The target is a DUF995 domain-containing protein from Mesorhizobium, with the sequence: MAVFLLASTAPSHAESYSNLQGKGYETGKLSRGASGSLGWFVSNGEKKYFCRMRVGVAYVGNTGMVAFTSSGRQIPADRKVYENYTGGPDPSIPQLSDLKAGKPNARDVGSCGPAK

The starting antibody Fv, with each chain numbered sequentially (H: marks heavy-chain residues, L: marks light-chain residues, and target residues have no prefix): VH: EVQLVESGGGLVQPGGSLRLSCAASGFSFTFSTINWVRQAPGKGLEWVGEILVSGKTSTTHYAESVKGRFTISRDDSKNSLYLQMNSLKTEDTAVYYCARQRMKGLGPPPGDTNEDPWGQGTTVTVSS VL: DIVMTQTPLSLSVTPGQPASISCKSSQSLVSSDGKNSLNWVLQKPGQSPQRLIYEGSNRDSGVPDRFSGSGSGTDFTLKISRVEAEDVGVYYCMQTYEPLTFGQGTKLEIK

Structure prediction before any mutation:
């Protein structure tokens, strides 16, 4: 039983992933937060946030792809079929290895809230 | 028009087998989650299983009550899915629906719709 | 399994009056893409289920604007501002976060 308010929805750039990076916060490896959602712990040694992942699909190397379910499970996807279906390669789709290593692009990251 | 049509229901004795079909029209199963859902007489909706289709690959999951007895398969040439039901029990008596849910995280391809259709259902009766 | 608790289970409404149905989940339904994994479906008498609302608050095409969905996370509400005779049937909330689970259903009848 967790009774937490997420960080305020007010437009506070102090809570955005880009702002945290600009303040020297370091992104950890892909993990699950207290709520079970997939994302990253982002910390500067004193304060720690959990930033939710916002990714539906990721490339795996040059030829592979995974899709994420709502709960963050990875489902193998046929990249060639996907690209034919959507109209070609999409450079905005992240590499799974980058996500896992704590190197997402800002667009791959959702809301950030305080963590212990 | 996006449609799902179930067929193959009927009367079968306990321990018997039956194969249901789910035929799609107006869309491809590619990059869809298709669920089988059943409704016993006078009862609510109960999930039976799913197939997550991502191109040539697919992943299936089943409700505990049917695991090991029911199998979902696909036939891309007929744009159809099947629910093979073995070792049927009286508790399996229900109307069976297939229902599409577009796979999350994927952008809709050109020409695809944001519809999540349910078929009309096919009735399975398991009775001595 | 994610338990969906729907209240009330039965609702008898005078035409033109509002109706409200609550759906609570045993865990957060916020998906990996940031959206609520919660749909509302209506099963009219003798028909198959039909989606009304997706992702918590989005109406499907052709659904009258008297239907509205709200809420997030674990608490969701379907409201009908003015009930009409064609609205009778059983309303289910359905979570799409994990393999599907449904509320028990709310039977809406006209008084």
């Amino acid at each position: 039983m967790a009774v937490f308010l997420l960080a305020s929805t007010a437009p506070s750039h102090a809570e955005s992933y880009s702002n945290l990076q600009g303040k020297g916060y370091e992104t950890g490896k892909l993990s699950r937060g207290a709520s079970g959602s997939l994302g990253w712990f982002v910390s500067n040694g004193e304060k720690k946030y959990f930033c939710r992942m916002r990714v539906g699909v990721a490339y795996v190397g040059n030829t592979g792809m995974v899709a994420f379910t709502s709960s963050g499970r990875q489902i193998p996807a046929d990249r060639k079929v996907y690209e034919n279906y959507t109209g070609g390669p999409d450079p905005s789709i992240p590499q799974l290895s980058d996500l896992k290593a704590g190197k997402p692009n800002a667009r791959d990251v959702g809301s950030c809230g305080p963590a212990k | 028009e996006v449609q799902l049509v179930e067929s193959g229901g009927g009367l079968v004795q306990p321990g018997g087998s039956l194969r249901l079909s789910c035929a799609a029209s107006g869309f491809s199963f590619t990059f869809s989650t298709i669920n089988w859902v059943r409704q016993a007489p006078g009862k609510g909706l109960e999930w039976v299983g799913e197939i997550l289709v991502s191109g040539k690959t697919s992943t299936t999951h089943y409700a505990e009550s049917v695991k090991g007895r029911f199998t979902i398969s696909r036939d891309d040439s007929k744009n159809s899915l099947y629910l093979q039901m073995n070792s049927l029990k009286t508790e399996d008596t229900a109307v069976y629906y297939c229902a599409r849910q577009r796979m999350k995280g994927l952008g809709p391809p050109p020409g695809d719709t944001n519809e999540d259709p349910w078929g009309q259902g096919t009735t399975v009766t398991v009775s001595s | 399994d994610i338990v969906m608790t729907q209240t009330p289970l039965s609702l008898s409404v005078t035409p033109g009056q509002p109706a409200s149905i609550s759906c609570k989940s045993s865990q957060s339904l916020v998906s990996s893409d940031g959206k609520n994994s919660l749909n509302w479906v209506l099963q009219k008498p003798g028909q198959s289920p039909q989606r009304l609302i997706y992702e918590g608050s989005n109406r499907d095409s052709g659904v009258p604007d008297r239907f509205s969905g709200s809420g997030s996370g674990t608490d969701f509400t379907l409201k009908i501002s003015r009930v009409e005779a064609e609205d009778v049937g059983v309303y289910y909330c359905m979570q799409t976060y994990e393999p599907l689970t449904f509320g028990q259903g709310t039977k809406l009848e006209i008084k």

All structures and outcomes described here were computed, not measured by experiment.

For the L:Y97Q variant, binding to the target was predicted to be weaker than for the starting design. The tyrosine in CDR-L3 had rested against S70 and S71 in a target loop. With glutamine there, the complex could not be modelled reliably, so no particular contact could be blamed. The starting sequence remained the working design.

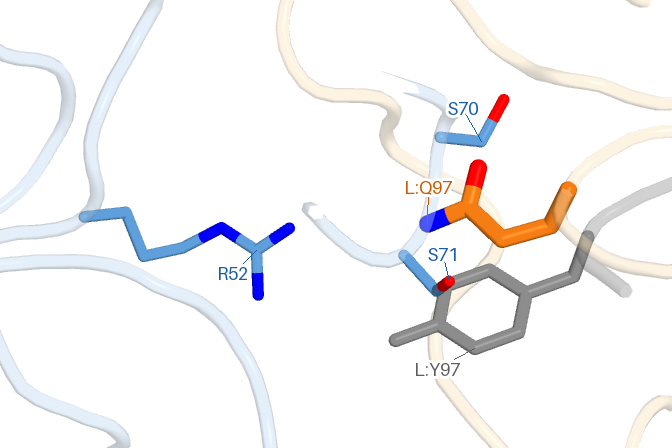
L:Y97Q is shown near target residues R52, S70 and S71, with the old side chain in gray, the new one in orange and the target's residues in blue. These views use one predicted model apiece and draw its polar contacts as dashes; the description keeps to bonds found in a majority of the models.

According to the prediction, the variant combining H:G55A and L:S31D bound the target less well than the working design. H:G55 in CDR-H2 had only grazed D78 and V81, while L:S31 in CDR-L1 lay against S70. The variant gave no trustworthy structure. Either the loss of glycine's flexibility or a new charge beside S70 might have been responsible, and neither substitution was kept.

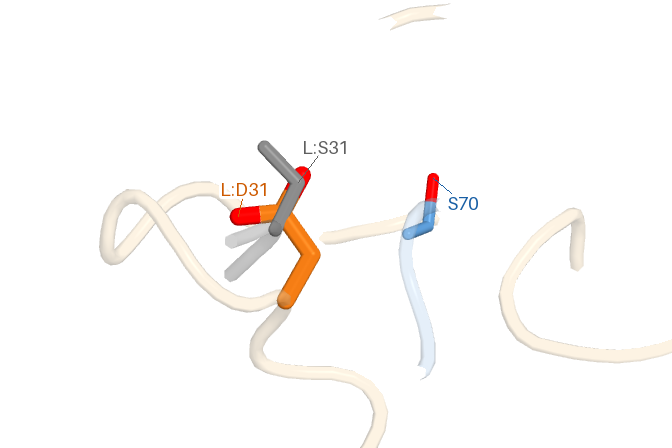
L:S31D is shown beside target residue S70.

With H:L52F and L:P99Y together on the binder, predicted affinity increased relative to the working design. In CDR-H2, phenylalanine kept the leucine's contact with I75 and also reached A67, both on target strands. In CDR-L3, tyrosine lay against R73, which the proline had hardly reached. Elsewhere, H:M103 met V57. Aromatic rings suit both nonpolar patches and the flat face of an arginine, so either substitution could have contributed. Both were carried forward.

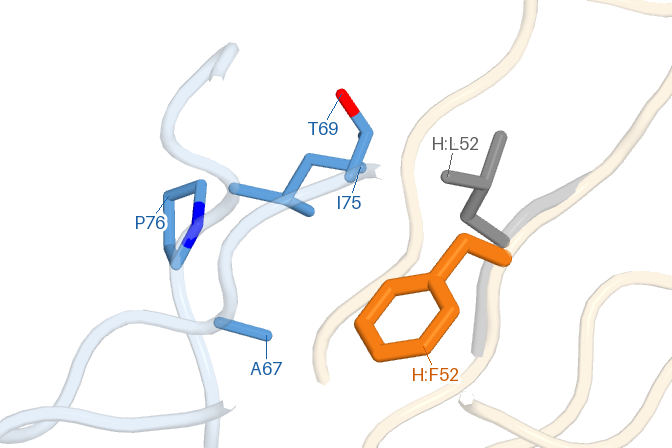
H:L52F is shown with target residues A67, T69, I75 and P76.

Introduced into the working design, H:E50D produced no net change in modelled binding. The CDR-H2 glutamate had only brushed R73, and the shorter aspartate made no lasting contact with the target. The marginal contact apparently contributed little, despite the opposite charges, and H:E50 was retained.

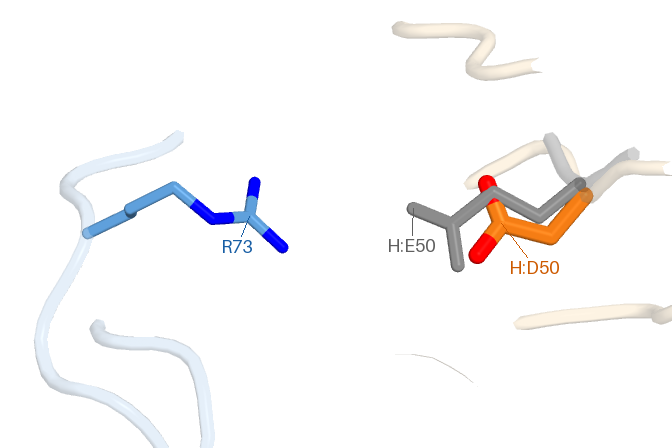
H:E50D is shown near target residue R73.

Given H:G107P, binding was expected to improve. The glycine in CDR-H3 had made only glancing contact with Y85, whereas proline settled against Y82, Y85 and T86 on a helical part of the target. H:L106 also gained A67 and H:P110 gained Y85, although H:M103 lost V57. Proline probably helped by offering a nonpolar ring to the tyrosines, and it may have stiffened the loop as well. The substitution joined the working design.

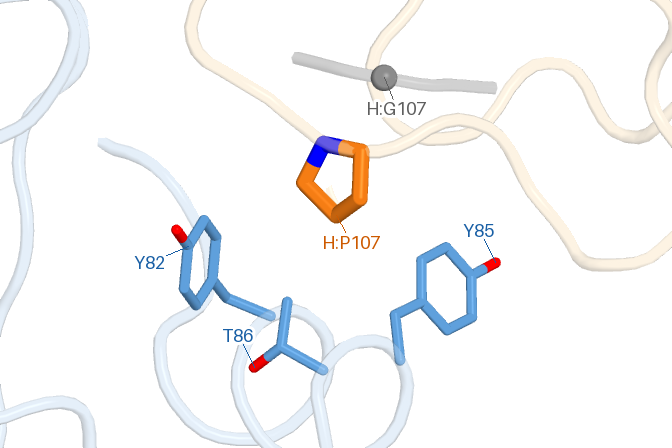
H:G107P is shown with target residues Y82, Y85 and T86, with the old binder superimposed on the new pose.

Against the working design, the L:D33Q variant tied on predicted affinity. The CDR-L1 aspartate had no consistent partner on the target. Glutamine touched G56 and hydrogen-bonded to the backbone of F68, and L:S32 gained a backbone-to-backbone hydrogen bond with R54. Polar groups must shed water to form such bonds, which may explain why the additions brought no advantage. L:D33 stayed.

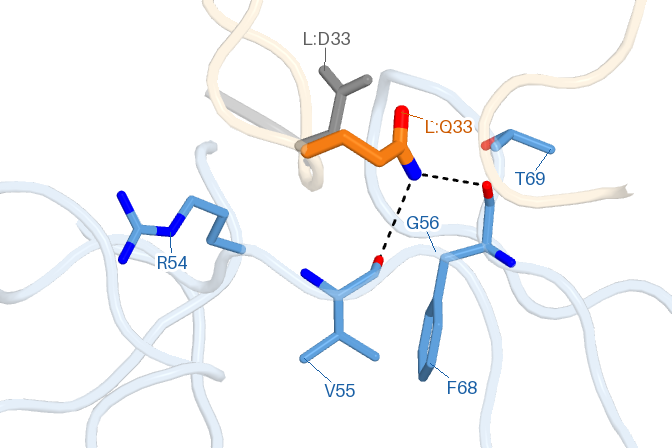
L:D33Q is shown with target residues R54, V55, G56, F68 and T69.

For the H:K104Y variant, the modelled interface bound about as well as that of the working design. The CDR-H3 lysine by now only skimmed S70, and tyrosine found no stable contact. With neither side chain much engaged, trading a charge for a ring seemed to matter little, and the lysine was kept.

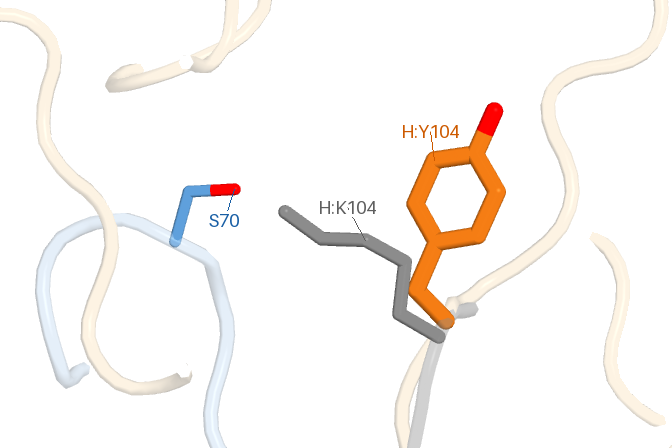
H:K104Y is shown near target residue S70.

According to the prediction, the L:Y97L variant bound the target much as the working design did. Like tyrosine, leucine lay against S70 and S71 and made a backbone-to-backbone hydrogen bond with S71. Nearby, L:E98 shifted its packing from S71 to R73, and L:S37 lost its hydrogen bond to S70. An aromatic ring appeared unnecessary at this CDR-L3 position, but leucine offered no gain and was not adopted.

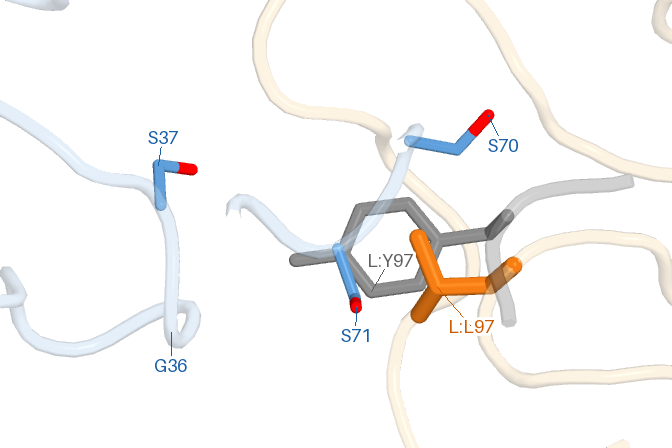
L:Y97L is shown with target residues G36, S37, S70 and S71.

With L:T96K on the binder, computed affinity roughly matched that of the working design. The CDR-L3 threonine had hydrogen-bonded to S70 through its backbone. Lysine scarcely met S70, and the bond from L:S37 to that serine disappeared too. The contacts did not explain why these losses were tolerated. L:T96 remained in place.

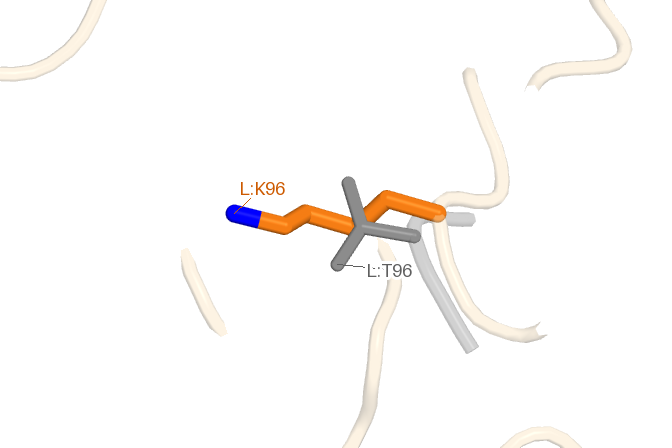
L:T96K is shown with no target residue close enough to be drawn.

Introduced into the working design, H:F52V produced a loss in predicted binding. Valine still touched I75, as phenylalanine had, and H:M103 now reached it as well. However, H:T30 lost Y85, and H:S54 moved its hydrogen bond from the backbone of D78 to that of P76. A small branched side chain probably covered the nonpolar strand surface less fully than a ring, even with the same partner. The phenylalanine was kept.

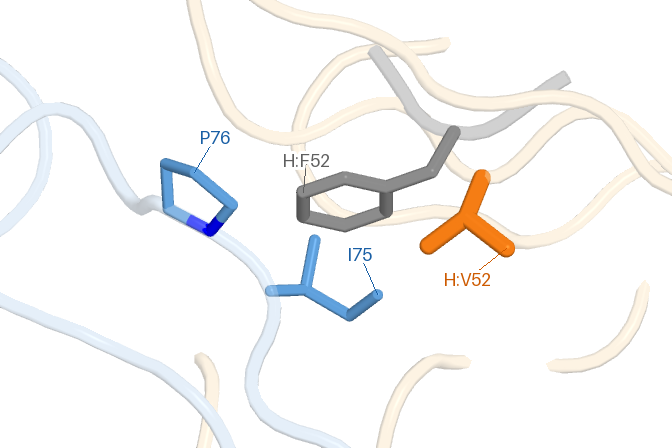
H:F52V is shown with target residues I75 and P76.

Given H:T30Y, binding was expected to diminish. The CDR-H1 threonine had sat against Y85, whereas tyrosine contacted V81 instead. H:S54 also came to bond with the D78 backbone through its own backbone in place of its side chain. The bulky ring may not have fitted where threonine met the helix, and the working design kept H:T30.

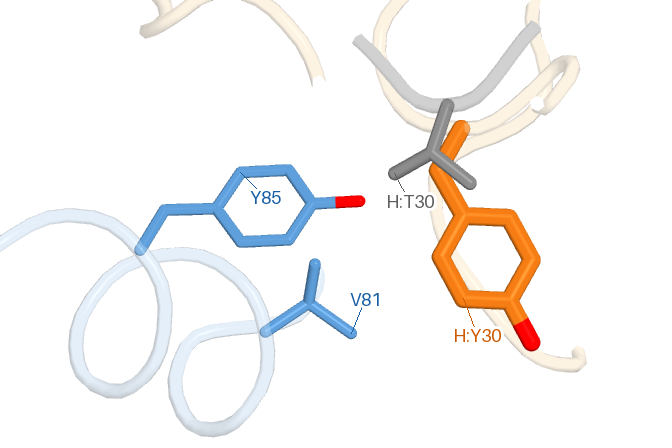
H:T30Y is shown with target residues V81 and Y85.

Against the working design, the L:Y97T variant lost on predicted affinity. Threonine preserved both the packing and the backbone hydrogen bond with S71, but it no longer touched S70. Since leucine had reached both serines without penalty, threonine was plausibly too short to span this loop. The substitution was set aside.

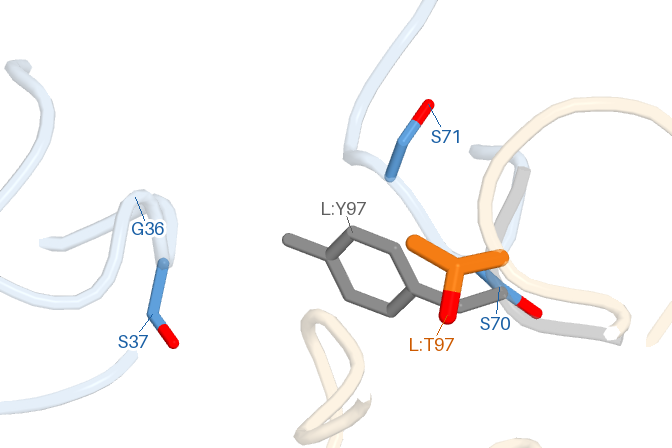
L:Y97T is shown with target residues G36, S37, S70 and S71.

For the H:F52W variant, computed binding at the interface was essentially unchanged. Tryptophan kept the contact with I75, extended to P76 and hydrogen-bonded to the P76 backbone. H:S54 also bonded to that backbone, H:F31 reached A77, and H:M103 reached I75. Taken with the valine result, this suggested that phenylalanine already supplied enough bulk here, and it stayed in the working design.

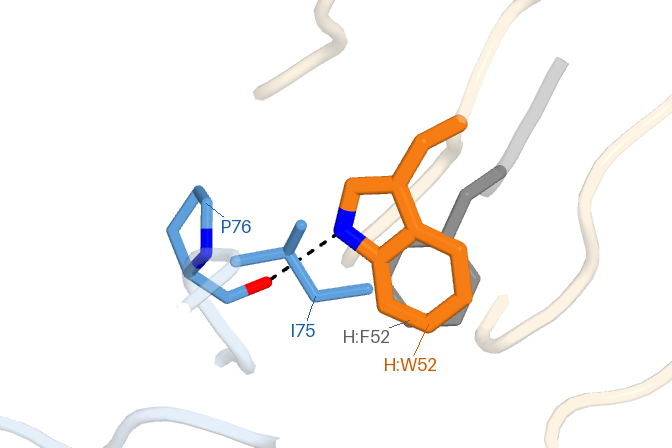
H:F52W is shown with target residues I75 and P76.

According to the prediction, L:Y97Q, now made in a working design carrying H:L52F, H:G107P and L:P99Y, left binding about the same. Glutamine reproduced the tyrosine's contacts with S70 and S71, including the backbone hydrogen bond, while H:T30 lost Y85. The same substitution had fared worse in the starting design, so the intervening changes may have made the interface less dependent on this tyrosine. The glutamine was not carried forward.

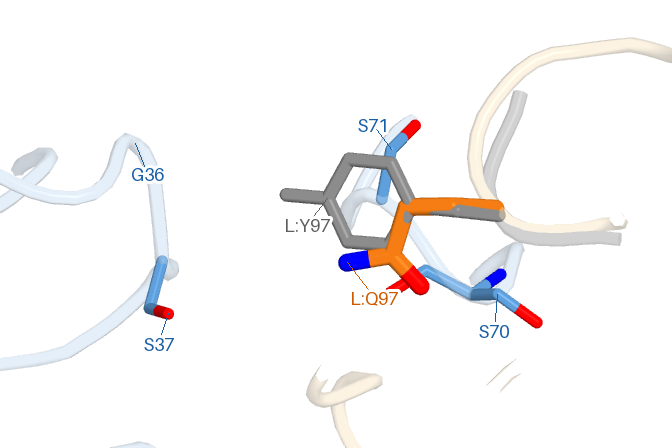
L:Y97Q is shown with target residues G36, S37, S70 and S71.

With L:S32Q on the binder, predicted affinity rose relative to the working design. The CDR-L1 serine had hydrogen-bonded to the backbones of T69 and S70. Glutamine gave up the T69 bond but kept the backbone-to-backbone bond with S70. Its side chain lay against the target's S37 and L38 and hydrogen-bonded to the backbones of L38 and M53, while its own backbone bonded to R52. The longer amide apparently reached strand backbone groups that serine could not, outweighing the loss of the bond from L:S37 to S70. L:S32Q entered the working design.

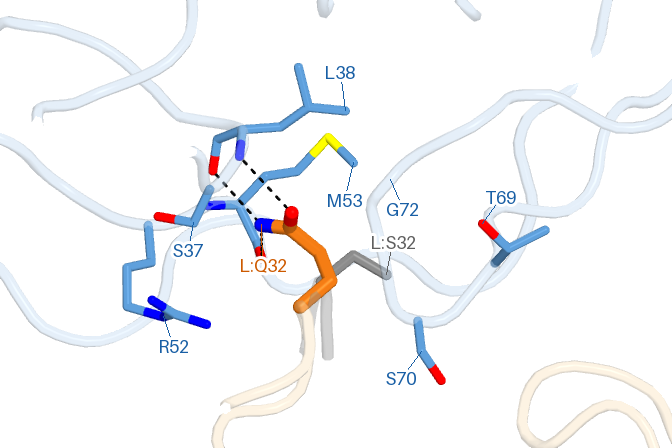
L:S32Q is shown with target residues S37, L38, R52, M53, T69, S70 and G72.

Introduced into the working design, L:Q32F produced no net change in computed binding. Phenylalanine replaced the glutamine's contacts with packing against R54, V55, G56, T69 and S70. Around it, the L:V30 backbone bonded to R52, and both L:S31 and L:S37 bonded to S70. Broad packing and these neighbouring hydrogen bonds seemed to compensate for the lost polar network. The glutamine was retained.

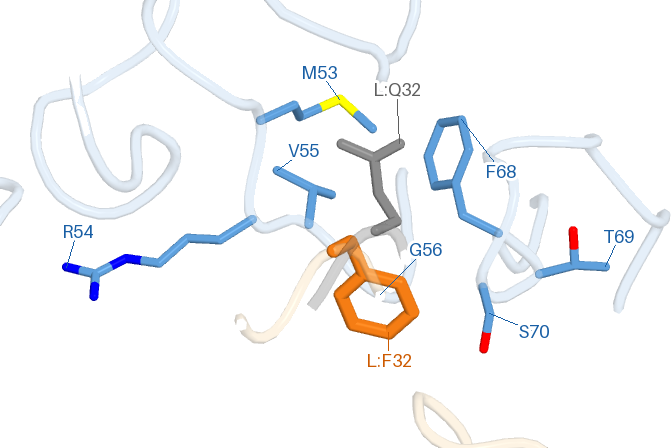
L:Q32F is shown with target residues M53, R54, V55, G56, F68, T69 and S70.

Given L:Y97R, binding was expected to be largely unaltered. Arginine lay against S70 and S71, as tyrosine had, and made a backbone-to-backbone hydrogen bond with S71, while the L:S31 backbone lost its bond to R52. The result again suggested that reaching both serines mattered more than ring or charge. L:Y97 was left in place.

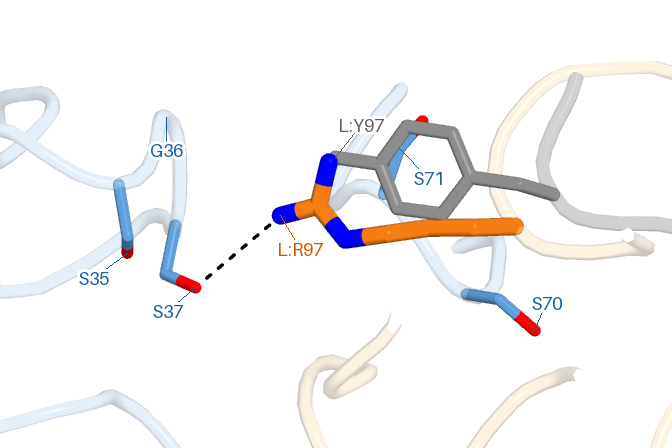
L:Y97R is shown with target residues S35, G36, S37, S70 and S71.

The best design overall carried H:L52F, H:G107P, L:S32Q and L:P99Y, was modelled with a confident interface, and was predicted to bind far better than the start. Its sequence was: VH: EVQLVESGGGLVQPGGSLRLSCAASGFSFTFSTINWVRQAPGKGLEWVGEIFVSGKTSTTHYAESVKGRFTISRDDSKNSLYLQMNSLKTEDTAVYYCARQRMKGLPPPPGDTNEDPWGQGTTVTVSS VL: DIVMTQTPLSLSVTPGQPASISCKSSQSLVSQDGKNSLNWVLQKPGQSPQRLIYEGSNRDSGVPDRFSGSGSGTDFTLKISRVEAEDVGVYYCMQTYEYLTFGQGTKLEIK

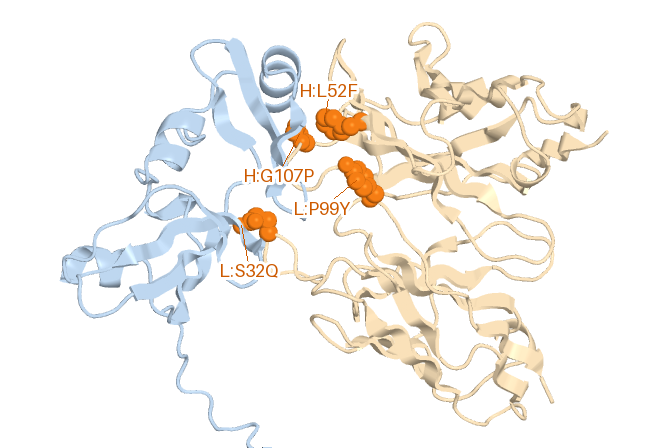
The whole final complex is shown with the target in pale blue, the binder in pale orange and the side chains that differ from the start as orange spheres.

On the heavy chain, the predictions favored mostly nonpolar side chains. The helical surface formed by V81, Y82, Y85 and T86 was covered by H:T30, H:F31, H:P107, H:P109 and H:P110, with proline preferred over glycine at H:107. H:L106 bridged from Y82 to the strand residues V57 and A67. Over I75, an aromatic ring at H:52 did best, with phenylalanine and tryptophan about equal, and nearby H:S54 supplied a hydrogen bond to the target backbone.

On the light chain, the predictions favored side chains with enough reach to cover the more polar surface around S70. At L:32, glutamine bonding to the target backbone did better than serine, and a broadly packed phenylalanine served about as well. At L:97, tyrosine, leucine or arginine could span S70 and S71, as could glutamine once other positions had improved. R73 was held by a salt bridge from L:E98 and by the ring of L:Y99, although that tyrosine was never tested alone.

The predictions argued against valine at H:52, tyrosine at H:30, threonine at L:97, glutamine at L:97 in the starting background, and the pairing of H:G55A with L:S31D. They gave little reason to alter the loosely engaged H:50 and H:104, or to add hydrogen bonds for their own sake, as at L:33.